Target, the molecular chaperone DnaJ from an unclassified Thalassotalea (possibly a single domain of it): MKKLIPIPLLFSCVIPICFANNSIGFDSVADALSSLKEKQGTSFRTYSGWTVVNYTEDNYFVLWSFTPKSHAAHPSAIKRVLIENGNRFFINSSTLCQAEQQACEQLKTQIRNSNNDIYKVMDGDLSG

Starting binder, a 112-residue nanobody (VHH): EVQLVESGGGLVQAGGSLRLSCVASGIHNFDFNMAWYRQPPGNERDWVATISYRRFRYADSVKGRFTVSRDNAKNTLYLQMNSLEPEDTATYYCWDILTYIWGQGTLVTVSS

Backbone model:
Amino acid sequence: MKKLIPIPLLFSCVIPICFANNSIGFDSVADALSSLKEKQGTSFRTYSGWTVVNYTEDNYFVLWSFTPKSHAAHPSAIKRVLIENGNRFFINSSTLCQAEQQACEQLKTQIRNSNNDIYKVMDGDLSG
Amino acid sequence: EVQLVESGGGLVQAGGSLRLSCVASGIHNFDFNMAWYRQPPGNERDWVATISYRRFRYADSVKGRFTVSRDNAKNTLYLQMNSLEPEDTATYYCWDILTYIWGQGTLVTVSS
């Protein structure tokens, strides 16, 4: 019975470990940014040290934000998918934060607040 | 470096028309999540219009008179202002909704 060395685990780390983070689809912030630099049809902007990348895919608007080195939660990547459904507008956001837990929690709050601001401007209740 | 530059402002008589431009530089594949705001002299900044991916929205005070459009090849957002009134006198700003980048503004003065 020594068939196979028990390490089917050879496969071991493939799916569960090599599985991209379900929140942004990449294992690291660096991999996400690298992949986006090679993607055609993207718009890159730098603002206050943040790298912002946007594009359209399958009728969805996708916005990426990457922290600057000066940010307490650096490195982090935020992916927002903006979805229009009838007259309603939704943001599906995902985050990969590779910093300490407390900084990551503060970043999560910052993202929620900025998503609320985006909702105000895009949802059509913009009287001011 | 990303910059938004408005232009096309000036002095115009009531009933006239003006077209403002907002040129985005430092961006590849300009995507339109932009807004126009205006600040009347001595007052707060007011929302005018929004262009998002698939929506155009206007403040009630300008609806039917102002039209937002875009030219992707030129990375330019336009605000066509018709039937101008003295109350439309303001500095007009374009704003990138998703990055919070503002332009420098262009002054529109509508005389009686």
């Amino acid at each position: 019975m020594k068939k196979l060395i028990p390490i089917p685990l050879l496969f071991s780390c493939v799916i569960p470990i090599c599985f991209a983070n379900n929140s942004i689809g990449f294992d690291s912030v660096a991999d996400a940014l690298s992949s986006l630099k090679e993607k055609q049809g993207t718009s890159f902007r730098t603002y206050s040290g943040w790298t912002v990348v946007n594009y359209t895919e399958d009728n969805y608007f996708v916005l990426w934000s990457f922290t600057p080195k000066s940010h307490a939660a650096h490195p982090s990547a935020i992916k927002r998918v903006l979805i229009e459904n009838g007259n309603r507008f939704f943001i599906n956001s995902s985050t990969l934060c590779q910093a300490e837990q407390q900084a990551c929690e503060q970043l999560k709050t910052q993202i929620r607040n900025s998503n609320n601001d985006i909702y105000k401007v895009m949802d059509g209740d913009l009287s001011g | 470096e990303v910059q938004l530059v408005e232009s096309g402002g000036g002095l115009v008589q009531a009933g006239g028309s003006l077209r403002l431009s907002c040129v985005a530089s430092g961006i590849h594949n300009f995507d339109f999540n932009m807004a126009w705001y205006r600040q009347p002299p001595g007052n707060e900044r007011d929302w005018v219009a929004t262009i998002s991916y698939r929506r155009f929205r206007y403040a009630d005070s300008v609806k039917g008179r102002f039209t937002v459009s875009r030219d992707n090849a030129k990375n330019t957002l336009y605000l066509q202002m018709n039937s101008l009134e003295p109350e439309d006198t303001a500095t007009y700003y374009c704003w990138d909704i998703l990055t919070y980048i503002w332009g420098q503004g262009t002054l529109v003065t509508v005389s009686s």

The site considered here spans target strand residues such as R45, Y47, F61, L82 and E84, the loop around N87, and a helical stretch from D117 to D123. Residues are numbered sequentially along each chain, without an antibody numbering scheme. All structures and effects on binding are computed, and none is measured. The starting nanobody, which the model cannot place reliably on the target, is the current lead at the outset.

The first variant is R54E, a charge reversal in the binder's CDR2, where the arginine has no dependable contacts. The predicted effect is negative. The glutamate version also lacks a settled pose, so contacts cannot explain the loss.

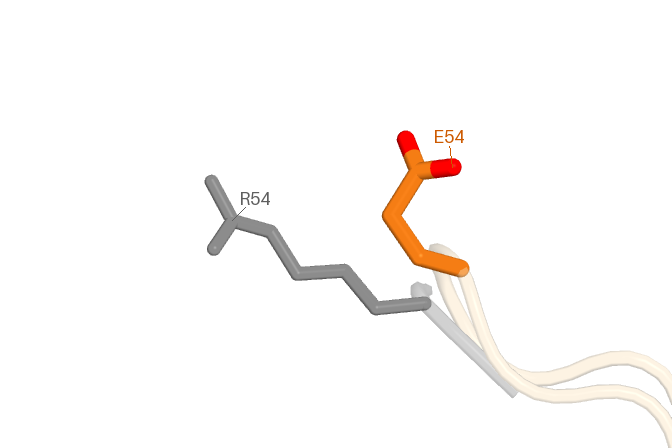
R54E, with the old binder overlaid on the new pose and no target residue near enough to draw; close-ups show old side chains in gray, new ones in orange and target residues in blue. Each close-up shows one of several predicted models, with close polar atoms joined by dashes; the text follows the consensus of the predictions, so the two can differ.

T99E puts an acid in CDR3, replacing a threonine whose partners are likewise unknown. It is expected to reduce affinity. The pose remains uncertain and suggests no reason.

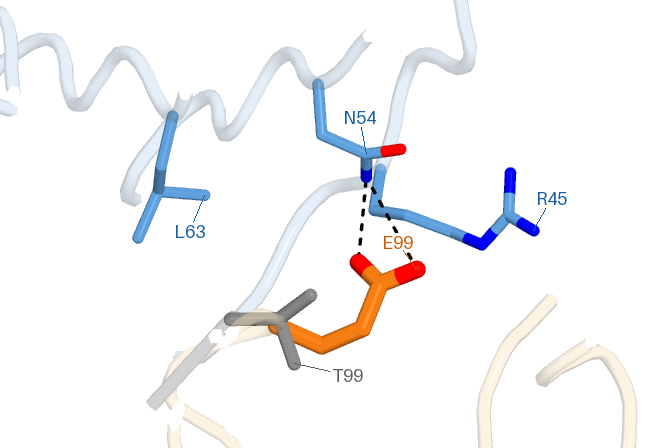
T99E, with the old binder overlaid on the new pose, near target R45, N54 and L63.

R55M+I101M places methionines in CDR2 and CDR3, at positions with no established contacts. Predicted binding is essentially unchanged. The nanobody still has no defined placement, and the starting sequence stays the current lead.

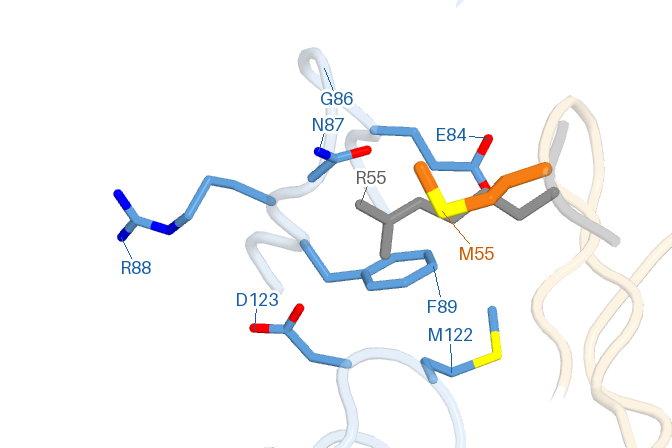
R55M, with target E84, N87, F89 and M122.

N33Y replaces a small polar CDR1 residue that has no assignable partner. This variant is expected to be a stronger binder and becomes the current lead. A defined pose appears, with Y33 lying against target F61, L82, E84 and M122 and hydrogen bonding to E84. Tyrosine probably suits the spot because its ring covers hydrophobic side chains while its hydroxyl can satisfy the neighboring acid.

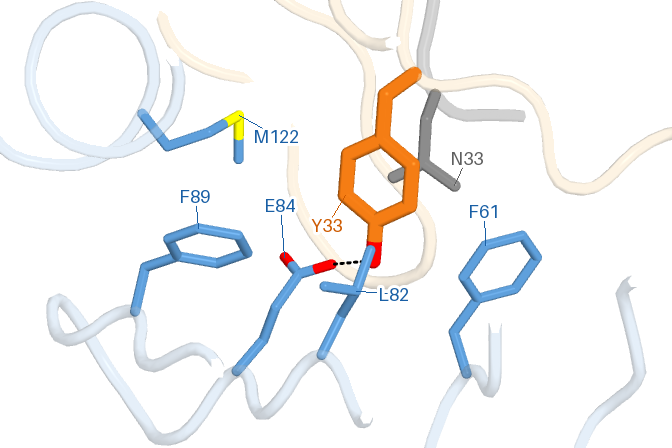
N33Y, with target F61, L82, E84, F89 and M122.

T99E is now made on the Y33 background, where the threonine rests against target Y47. The predicted effect is neutral, and the change is not kept. E99 forms a salt bridge with target R45 and touches Y47 and V52, while binder I27 loses its contact with R45. The cost of taking a charge out of water may cancel the benefit of the new pairing.

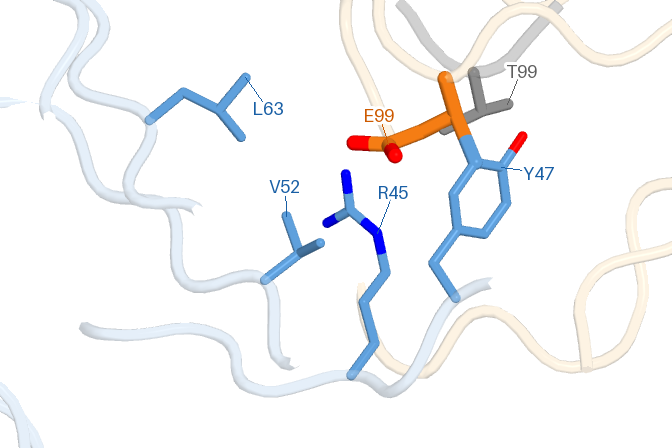
T99E, with target R45, Y47, V52 and L63.

R55S shortens a CDR2 arginine that forms a salt bridge with target E84 and hydrogen bonds to the backbone of N87 and M122. Affinity is expected to stay about level, so the current lead stands. S55 hydrogen bonds to E84, as does the backbone of binder R54. The salt bridge appears dispensable, perhaps because neutral donors can serve this acid equally well.

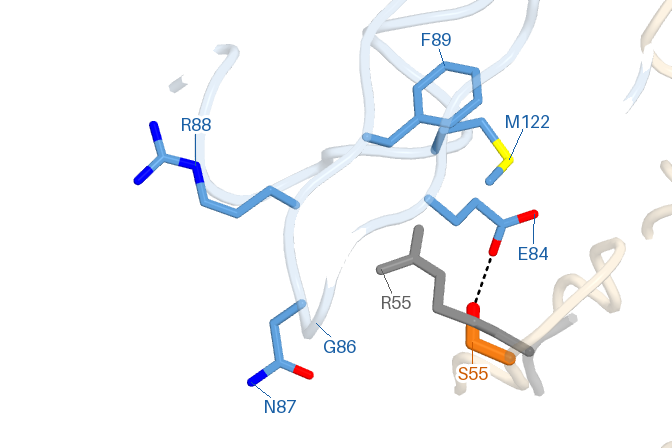
R55S, with target E84, N87, F89 and M122.

S52K+R57L alters CDR2, where the serine hydrogen bonds to target E84 and the arginine to the backbone of V121 and M122. The variant is expected to be a much weaker binder. The model no longer finds a reliable pose. Lysine may be too long for the serine's space, and leucine cannot make the arginine's side-chain hydrogen bonds, but their shares of the damage cannot be separated.

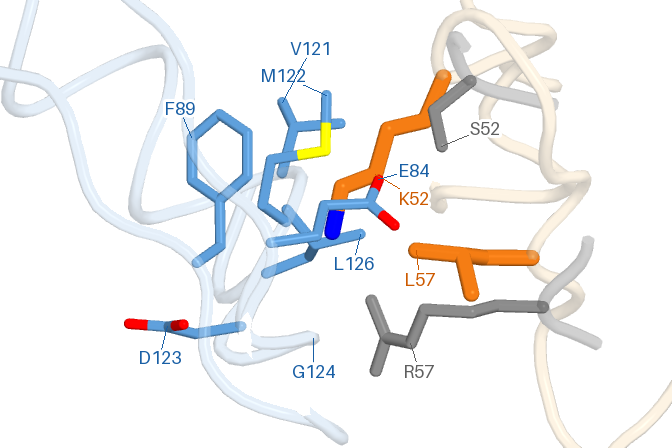
S52K+R57L, with target E84, F89, V121, M122 and D123.

Y53I exchanges a CDR2 tyrosine that leans on target T56 and bonds to E84 through its backbone. Little difference in affinity is predicted, and the tyrosine stays. Isoleucine touches target F61 instead and preserves the bond to E84, suggesting that the main chain matters more here than the ring.

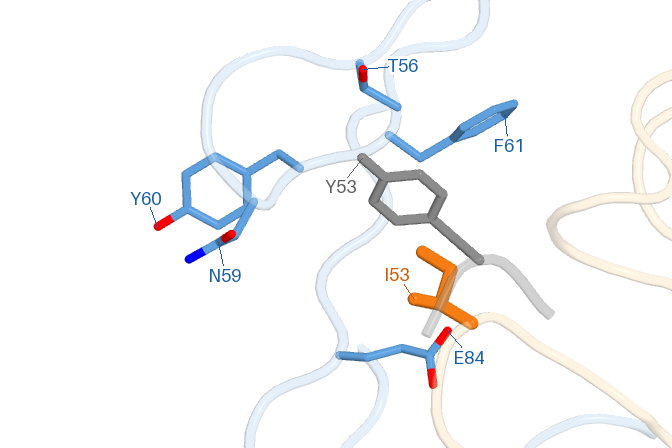
Y53I, with target T56, Y60, F61 and E84.

T99A trims the CDR3 threonine that sits against target Y47. The variant is expected to bind about as well as the current lead and is set aside. Alanine still reaches Y47, and binder Y100 gains a hydrogen bond to the backbone of target S114. The threonine hydroxyl seems to contribute little.

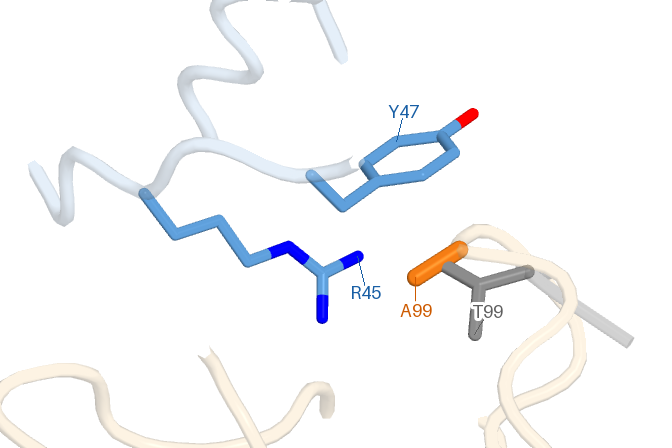
T99A, with target R45 and Y47.

R55I again removes the arginine that pairs with target E84 and bonds to the N87 and M122 backbone. It is expected to enhance affinity and is carried forward. I55 nestles against E84, N87 and M122. The backbones of binder residues 54 and 55 now hydrogen bond to E84, and binder R57 bonds to the backbone of target N87. Serine also brought the residue 54 bond without a predicted gain, so isoleucine's nonpolar packing is the likelier advantage. Methionine, the other hydrophobe tried here, was tested before any pose was defined.

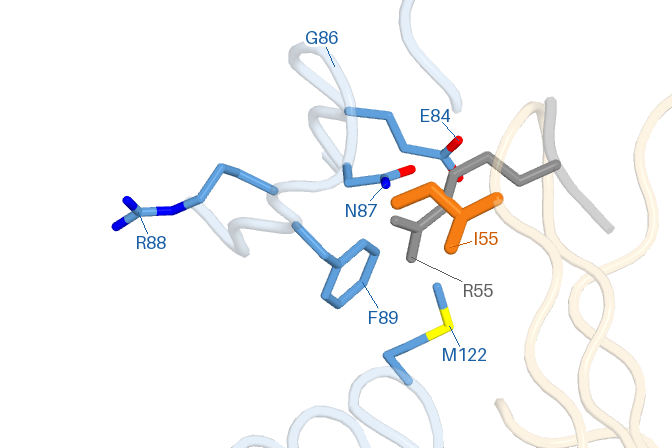
R55I, with target E84, N87, F89 and M122.

T50L replaces a CDR2 threonine that hydrogen bonds to the backbone of target V121. No appreciable shift in binding is predicted, and T50 is retained. Leucine contacts V121 and M122, and binder D31 and F32 pick up target N54 and T56, respectively. However, binder S52 and I55 lose M122, and I97 loses target I118. The extra bulk seems only to redistribute contacts.

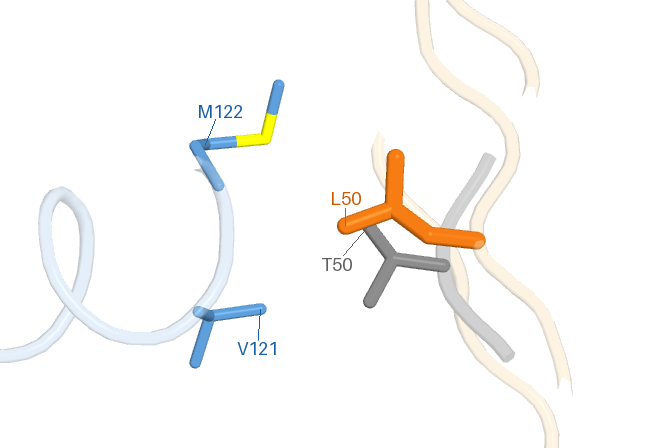
T50L, with target V121 and M122.

Y53W+R54Y changes adjacent CDR2 residues that both bond to target E84 through their backbones. The predicted effect is negligible, leaving the current lead in place. Both backbone bonds survive, and W53 spreads over target T56, N59 and Y60. That added surface brings no evident reward, again consistent with this segment working mainly through its main chain.

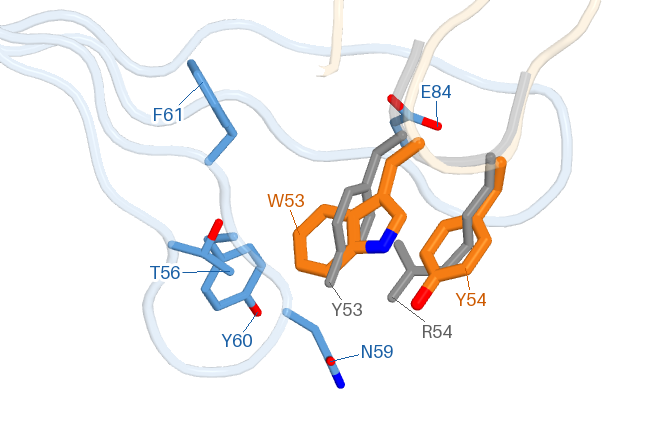
Y53W+R54Y, with target T56, N59, Y60 and E84.

I97M+T99I modifies CDR3, where the isoleucine touches target I118 and V121 and the threonine touches Y47. The pair is expected to enhance affinity and gives the new current lead. M97 extends to M122 while keeping I118 and V121, and I99 meets target R45 and V52. Binder framework residues Y37 and W47 close in on V121, and binder Y100 on target D117. In exchange, binder I27, R57 and L98 lose contacts with target R45, N87 and I118, respectively. Better hydrophobic fit against helix and sheet is a plausible cause, though neither change is tested alone.

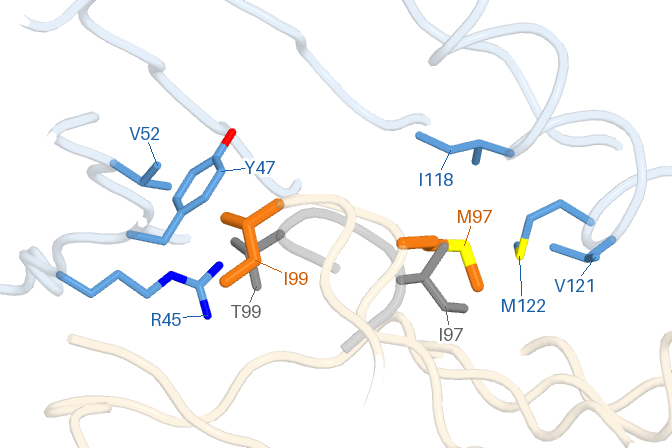
I97M+T99I, with target R45, Y47, V52, I118, V121 and M122.

D31E+I101L involves a CDR1 aspartate that forms a salt bridge with target R45 and a CDR3 isoleucine beside target Y47. Predicted affinity hardly moves, and neither change is kept. L101 maintains the Y47 contact, whereas E31 only grazes target R45, N54 and F61. Binder R57 regains its bond to the target N87 backbone, which may offset the lost salt bridge.

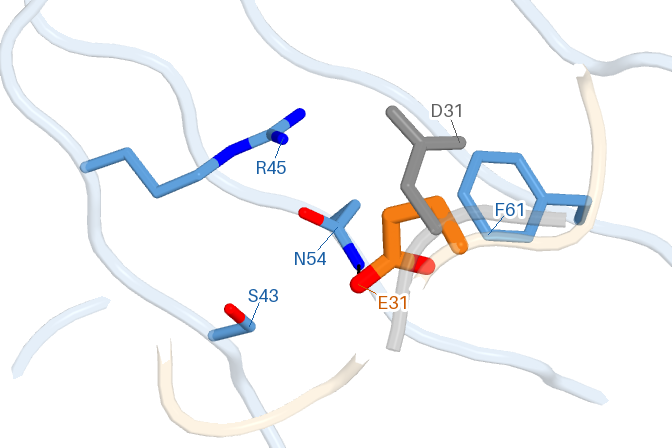
D31E, with target S43, R45, N54 and F61.

G26Q+H28V alters CDR1, where the glycine just brushes target R45 and the histidine skims S43 and F44. The variant is expected to be neither stronger nor weaker as a binder, and is dropped. Q26 settles against R45, while V28 has no persistent partner. These positions probably lie too far toward the rim to matter much.

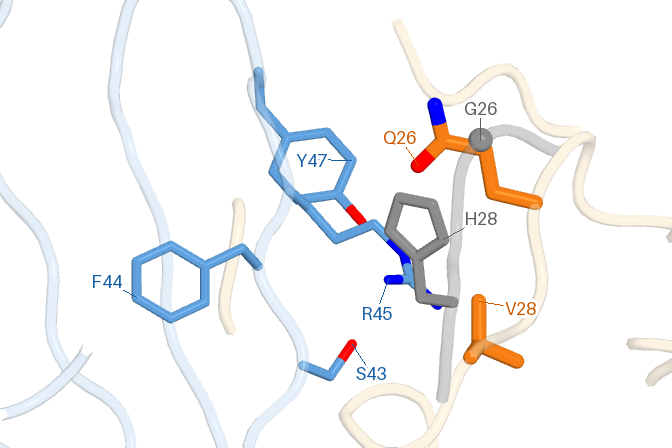
G26Q+H28V, with target S43, F44, R45 and Y47.

Y53I+Y100N replaces the CDR2 tyrosine whose backbone bonds to target E84 and a CDR3 tyrosine that lies against and hydrogen bonds to target D117. The predicted effect is positive, and both changes enter the current lead. I53 keeps the backbone bond, N100 makes no lasting target contact, and binder I99 gains a backbone hydrogen bond to target Y47. Removing the ring at 100 may let CDR3 settle closer to that strand. Y53I alone was neutral, but on an earlier background, so the credit remains uncertain.

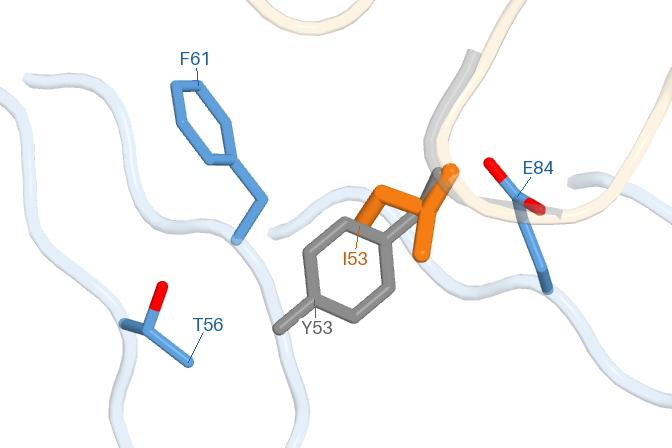
Y53I, with target T56, F61 and E84.

T50K introduces a long, charged side chain where the CDR2 threonine touches target V121 and bonds to its backbone. It is expected to reduce affinity sharply and is rejected. Lysine keeps both interactions and binder I53 gains contact with target E84, but binder Y37 and W47 lose V121, and binder D31 loses its salt bridge with target R45. Since leucine was tolerated on an earlier lead, the likely problem is charge or length beside a hydrophobic patch, more than bulk alone.

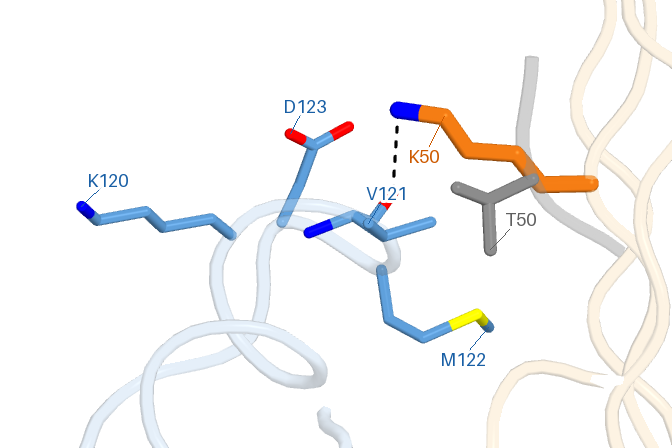
T50K, with target K120, V121, M122 and D123.

The best design overall carries N33Y+Y53I+R55I+I97M+T99I+Y100N. It has a confidently modelled interface and is expected to be a far stronger binder than the start.

Final sequence: EVQLVESGGGLVQAGGSLRLSCVASGIHNFDFYMAWYRQPPGNERDWVATISIRIFRYADSVKGRFTVSRDNAKNTLYLQMNSLEPEDTATYYCWDMLINIWGQGTLVTVSS

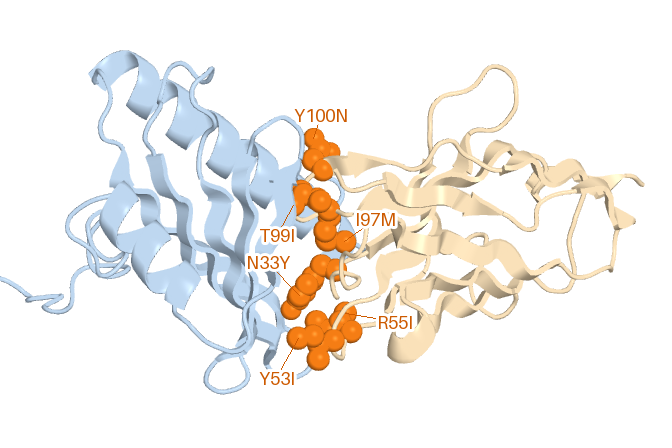
The final complex, with the target in pale blue, the binder in pale orange and side chains that differ from the start as orange spheres.

For this target, the predictions favor hydrophobic coverage organized around the exposed acid E84. Tyrosine at binder position 33 covers target F61, L82, F89 and M122 while bonding to E84, with binder L98 alongside on F61, L63 and L82. CDR2 meets E84 with neutral hydrogen bonds from S52 and the backbone of residues 53 to 55. Side chains at 53 and 54 have some freedom, while isoleucine is preferred at 55.

On the target helix, the predictions favor surrounding V121 with binder Y37, W47, T50, W95 and M97, with the methionine also reaching I118 and M122. Near target Y47 and V52, they favor isoleucine at 99, adopted together with M97, and accept a small polar residue at 100. The changes to avoid are lysine at 50, the S52K+R57L combination and, on weaker evidence, glutamate at 54. Adding a salt bridge to target R45 or extra contact at the rim brings no predicted gain.